Scientist: A tyrosine on a strand of dUTP diphosphatase stands out at this site, with the nanobody's CDR3 lying against it. The target sequence is: MTQQAIRGFEVITKYQNEAINLPKRATHHAAGYDIEAAETVVLPSYWRLLITYFLKDMKQWIFQHPMESKSKEAIKVETLMKPTLIPTGLKAYMQEDEYLQIINRSSNPLKRFLSIPNSVGIIDQDYYNNEANEGHIYVQMINFGLNDQTIQKGERIAQGIFTKFLKTDQDTGGEKQRTGGFGSSNSELSGG
The starting nanobody is: QVQLVESGGGLVQAGGSLRLSCAASGSITNNGEKGWYRQAPGKERELVAAISSGGVADYADSVKGRFTISRDNAKNTVYLQMNSLKPEDTAVYYCNFDDVYFDSGRQIADRYWGKGTPVTVSS

Colleague: That is the target's Tyr138, numbering each chain sequentially rather than by an antibody scheme. Every structure and binding effect here is computed, not measured.

Scientist: The first trial puts arginine in place of Phe102 and serine in place of Asp110, both in the binder's CDR3. What happens?

Colleague: Predicted binding is about unchanged. Phe102 rests against the target's Leu85 and Gln140; arginine keeps Gln140 and trades Leu85 for a hydrogen bond to the Val120 backbone. Position 110 hardly touches the target either way. The parent sequence, our best so far, stays.

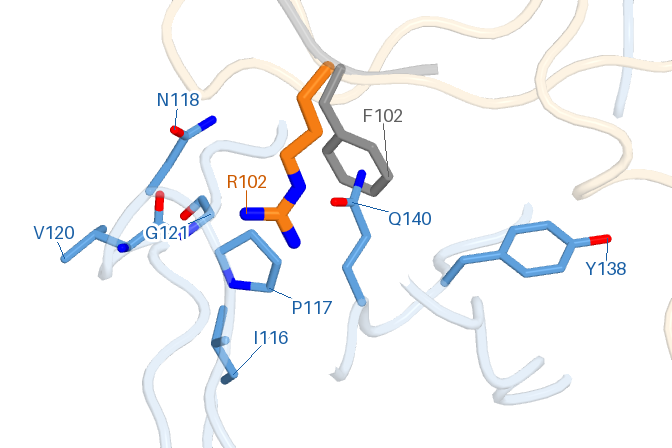
Arginine in place of Phe102 near the target's Val120 and Gln140, with the old side chain gray, the new orange and target residues blue. Throughout, dashed lines are the polar contacts of just the one model drawn; the description keeps to bonds found in a majority of the models.

Scientist: What about tryptophan in place of Asp110, with lysine in place of Arg111?

Colleague: That is a better predicted binder and becomes the parent sequence. Lys111 keeps arginine's contact with the target's Ala132 and adds a hydrogen bond to its backbone, while Trp110 only grazes Ala132. The bond may help, but neither substitution can be credited alone.

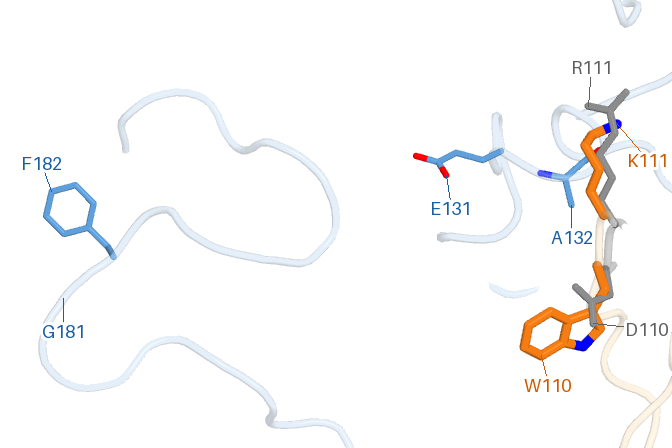
Tryptophan in place of Asp110 and lysine in place of Arg111, near the target's Ala132 and Gly181.

Scientist: And leucine in place of Ala109, with methionine in place of Trp110?

Colleague: Predicted binding is far weaker. Ala109 fits against the target's Tyr127 and Asn133, where leucine may be too large, but the variant has no reliable placement and either substitution could be responsible.

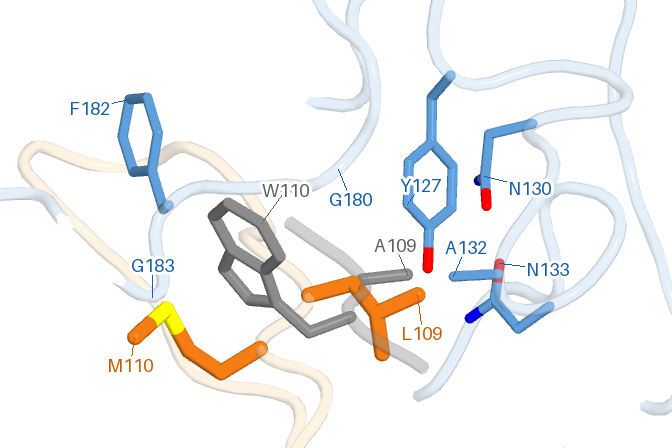
Leucine in place of Ala109 and methionine in place of Trp110, near the target's Tyr127, Ala132 and Asn133.

Scientist: How does isoleucine in place of Lys111 fare?

Colleague: It is expected to hurt. Isoleucine's side chain cannot donate lysine's hydrogen bond to the target's Ala132 backbone, a plausible cause, though the modelled complex is too uncertain to tell.

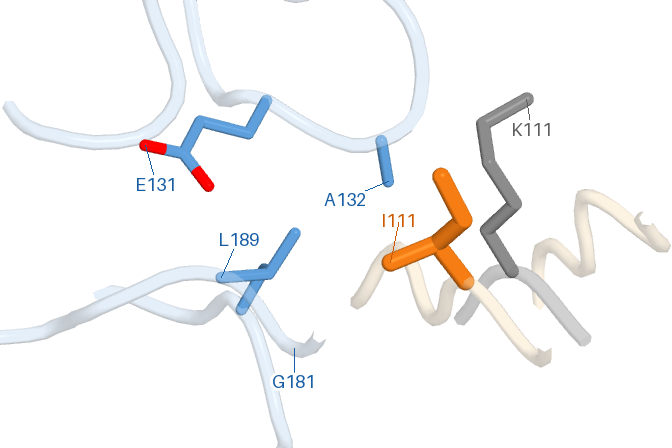
Isoleucine in place of Lys111, near the target's Glu131 and Ala132.

Scientist: Still in CDR3, what of threonine in place of Arg106 and asparagine in place of Gln107?

Colleague: The pair is predicted to diminish binding sharply. Arg106 forms a salt bridge with the target's Asp124, while Gln107 lies against Ile123 and Tyr127 and hydrogen-bonds to the Tyr138 backbone. Shorter, uncharged side chains may fall short of these partners, but no dependable structure confirms it.

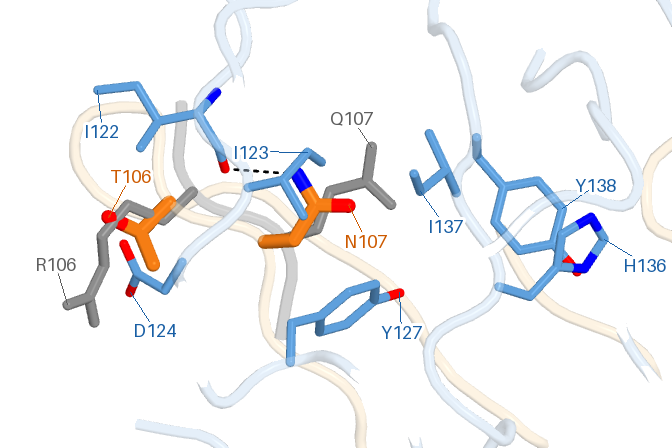
Threonine in place of Arg106 and asparagine in place of Gln107, near the target's Asp124, Tyr127 and Tyr138.

Scientist: And glycine in place of Ser104, in the same loop?

Colleague: It scores far above the parent sequence and replaces it. Both residues merely brush the target's Asn118 and Ile122, so local contacts don't explain the gain. Glycine's flexibility may let the loop settle more easily. Elsewhere, the binder's Ser53 gains a hydrogen bond to the target's Leu85 backbone, while Asn31 leaves Leu85.

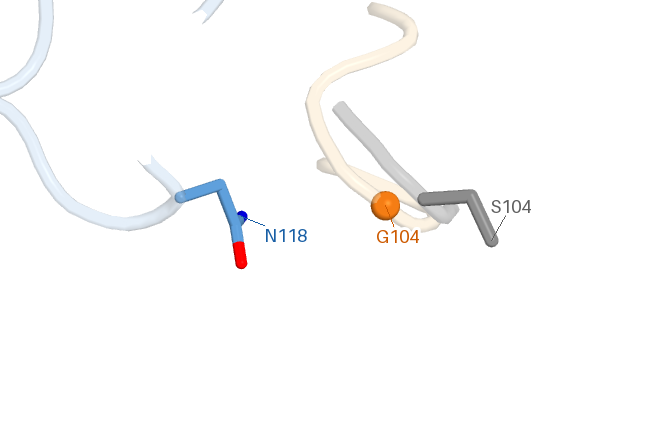
Glycine in place of Ser104, near the target's Asn118.

Scientist: What does asparagine in place of Val100 do in CDR3?

Colleague: It makes a far poorer predicted binder. Asparagine keeps valine's contact with the target's Tyr138 and adds a hydrogen bond to Asn133, but the binder shifts, losing the Ser53 bond and Ala109's contact with Tyr127. A nonpolar side chain seems to suit this spot.

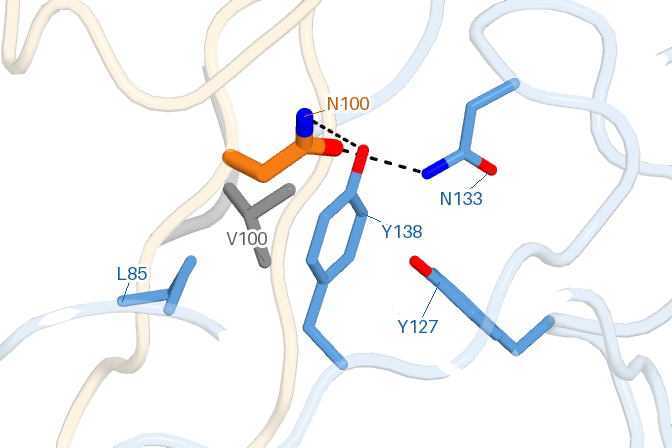
Asparagine in place of Val100, near the target's Asn133 and Tyr138.

Scientist: Nearby, what about glutamate in place of Asp98?

Colleague: This is predicted to boost binding, and it is carried forward. Aspartate scarcely reaches the target's Ala132 and Asn133. Glutamate, with the same charge and one more methylene, lies against Asn133 and Tyr138 and hydrogen-bonds to both, so reach is the likely advantage.

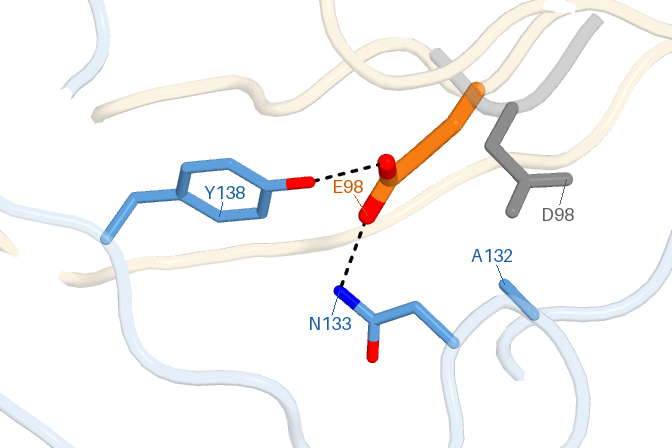
Glutamate in place of Asp98, near the target's Asn133 and Tyr138.

Scientist: In CDR1, how does leucine in place of Glu33 compare?

Colleague: It scores below the parent sequence. Leucine still touches the target's Lys14 but cannot form glutamate's salt bridge. The binder also moves, and Ile28 and Thr29 lose their backbone hydrogen bonds to the target's Lys82.

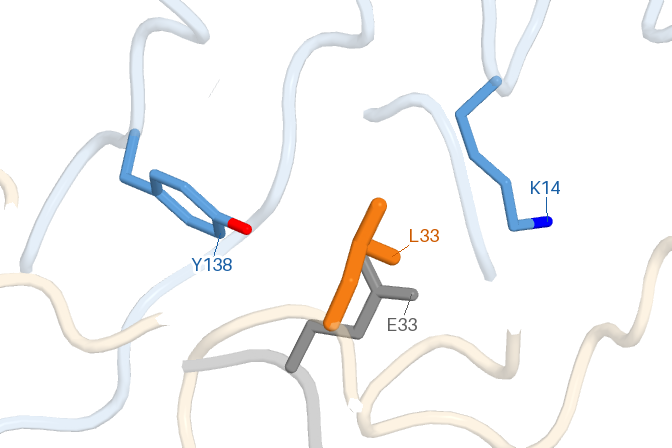
Leucine in place of Glu33, near the target's Lys14.

Scientist: And tryptophan in place of Thr29, also in CDR1?

Colleague: Predicted binding holds about level, so the parent sequence stays. This position bonds to the target's Lys82 through its backbone, which tryptophan does equally, and the large ring adds no contact.

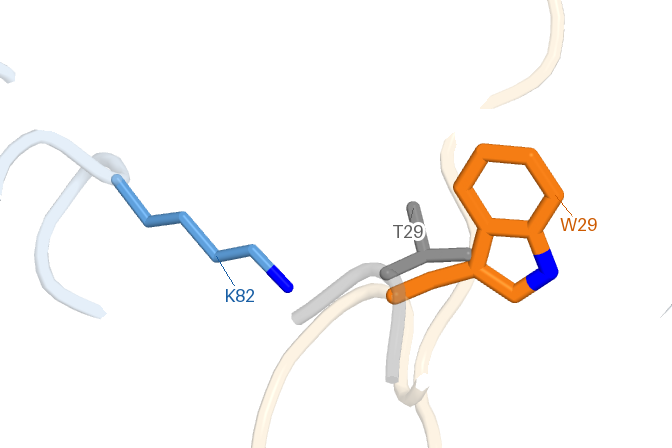
Tryptophan in place of Thr29, near the target's Lys82.

Scientist: Back in CDR3, what about tryptophan in place of Gln107?

Colleague: Predicted binding is weaker. Tryptophan keeps the backbone bonds to the target's Ile122 and Arg178, but loses the hydrogen bond to the Tyr138 backbone. Its ring spreads onto Leu85 and Gln140, both of which the binder's Phe102 gives up, suggesting that it crowds its neighbor.

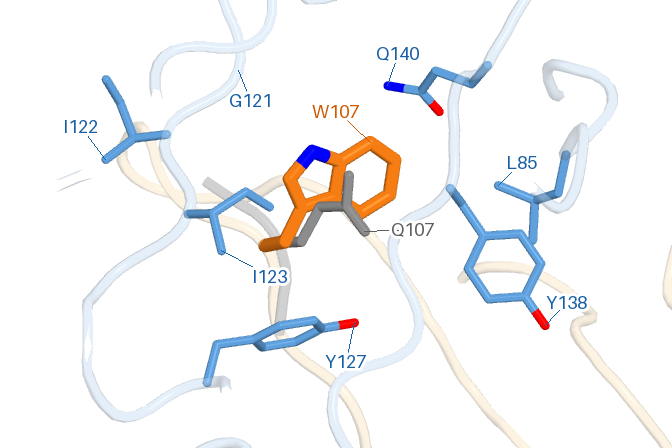
Tryptophan in place of Gln107, near the target's Leu85, Ile122, Tyr138 and Gln140.

Scientist: In CDR2, what follows from isoleucine in place of Gly54?

Colleague: The result is a poorer predicted binder. Isoleucine presses on the target's Glu39 and Val41, which glycine only skims, but the binder loses Ser52's hydrogen bond to Glu39 and Ile28's to Lys82. The added bulk may cost more than it gains.

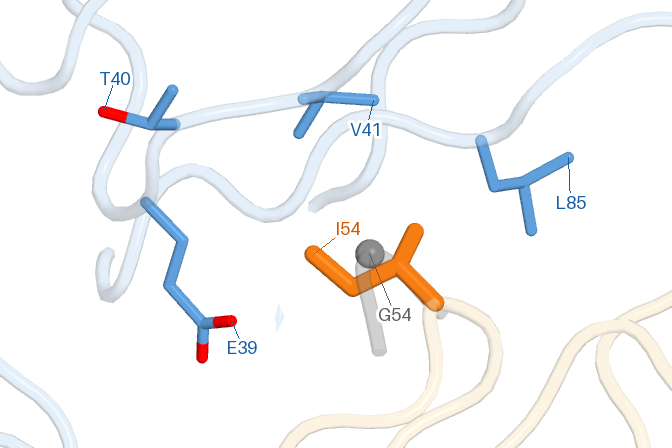
Isoleucine in place of Gly54, near the target's Glu39 and Val41.

Scientist: What about leucine in place of Phe102 in CDR3?

Colleague: That is expected to hurt. Leucine retains the target's Gln140 but loses Leu85, and the binder shifts, breaking CDR1's bonds to Lys82. Arginine also loses Leu85 without a predicted penalty, perhaps because its hydrogen bond compensates, though that trial includes a second substitution.

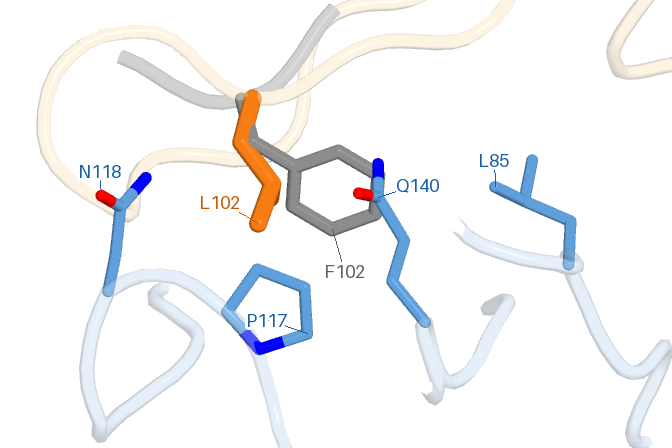
Leucine in place of Phe102, near the target's Leu85 and Gln140.

Scientist: And tryptophan in place of Ser52 in CDR2?

Colleague: It scores far below the parent sequence. Tryptophan still hydrogen-bonds to the target's Glu39 and adds contacts with Pro87, His136 and Tyr138. However, the binder's Ser53 loses its bond to Leu85 and Val56 leaves Glu39, so the ring may push the loop out of position.

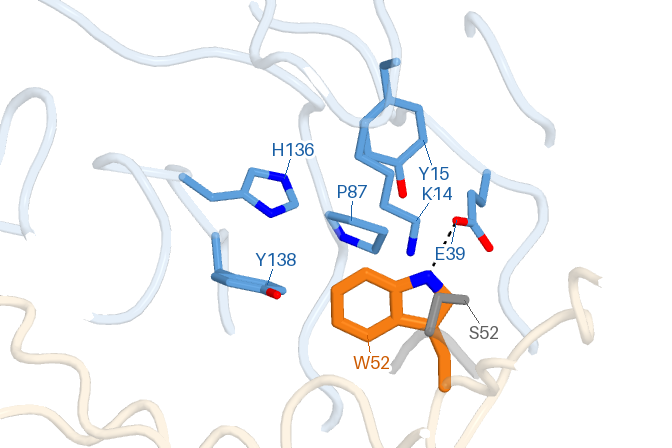
Tryptophan in place of Ser52, near the target's Glu39, Pro87, His136 and Tyr138.

Scientist: How about leucine in place of Glu98 in CDR3?

Colleague: Predicted binding is much weaker. Leucine touches the target's Ala132 and Asn133 but forfeits the hydrogen bonds to Asn133 and Tyr138. Together with the aspartate result, this suggests the position needs both length and a polar tip.

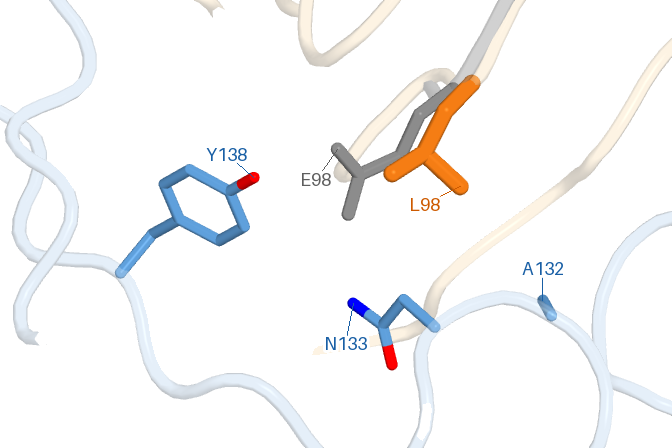
Leucine in place of Glu98, near the target's Ala132, Asn133 and Tyr138.

Scientist: What of histidine in place of Gly32 in CDR1, with glutamine in place of Lys111?

Colleague: Together they are expected to hurt badly. Histidine fills space against the target's Pro87 and Tyr138. Glutamine keeps the Ala132 backbone bond and adds one to Glu131, but loses lysine's contact with Glu188. The binder's Ser53 bond also disappears. Crowding or lost charge could be responsible; this trial cannot separate them.

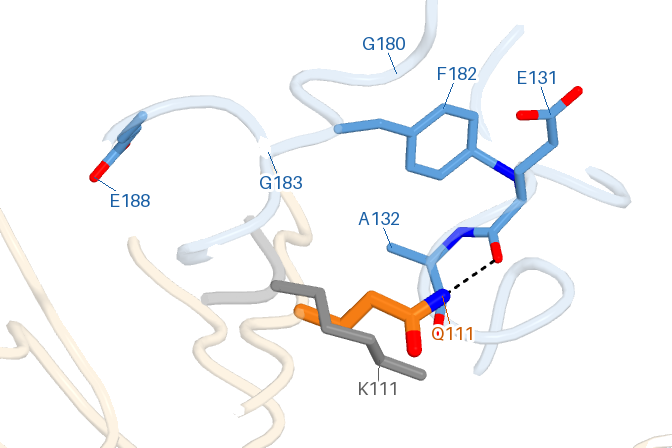
Glutamine in place of Lys111, near the target's Glu131, Ala132 and Glu188.

Scientist: And valine in place of Ser52?

Colleague: It is predicted to diminish binding greatly. Valine has no hydroxyl to bond with the target's Glu39 and makes only glancing contacts. Since tryptophan keeps that bond yet also fares poorly, the position seems to need a donor that is small.

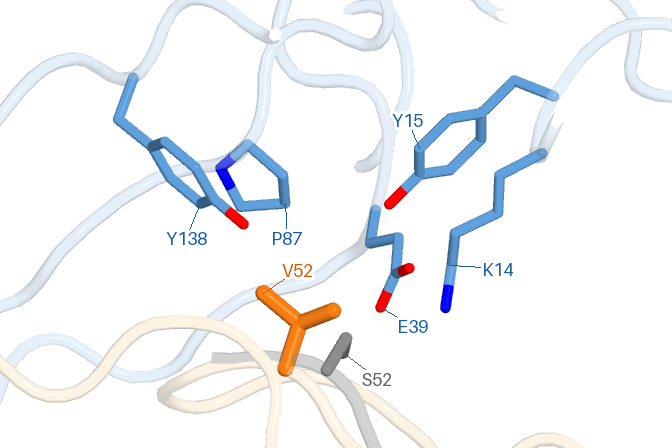
Valine in place of Ser52, near the target's Lys14, Tyr15 and Glu39.

Scientist: Which design comes out best, and what does this target want?

Colleague: The best carries Glu98, Gly104, Trp110 and Lys111. It is a far better predicted binder than the start, with a confidently modelled interface. Its sequence is: QVQLVESGGGLVQAGGSLRLSCAASGSITNNGEKGWYRQAPGKERELVAAISSGGVADYADSVKGRFTISRDNAKNTVYLQMNSLKPEDTAVYYCNFEDVYFDGGRQIAWKYWGKGTPVTVSS

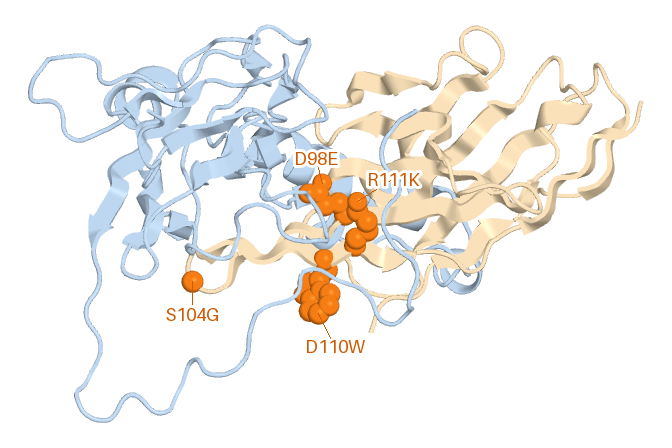
The final complex, with the target pale blue, the binder pale orange and side chains that differ from the start as orange spheres.

Colleague: The predictions favor a CDR3 with a long polar Glu98 reaching the target's Asn133 and Tyr138, nonpolar Val100 and aromatic Phe102 against Leu85, and flexible Gly104. They favor keeping Gln107 at the Tyr138 backbone and Lys111 at Ala132. Arg106, paired with Asp124, and the small Ala109 also look worth keeping, though each is changed only in combination.

Outside CDR3, they favor an acidic Glu33 facing the target's Lys14 and a small hydrogen-bond donor at 52 facing Glu39, while position 29 tolerates a large ring. They disfavor bulk at 52, 54 and 107, a polar side chain at 100, and hydrophobic replacements that remove the polar bonds at 33, 52, 98 and 111.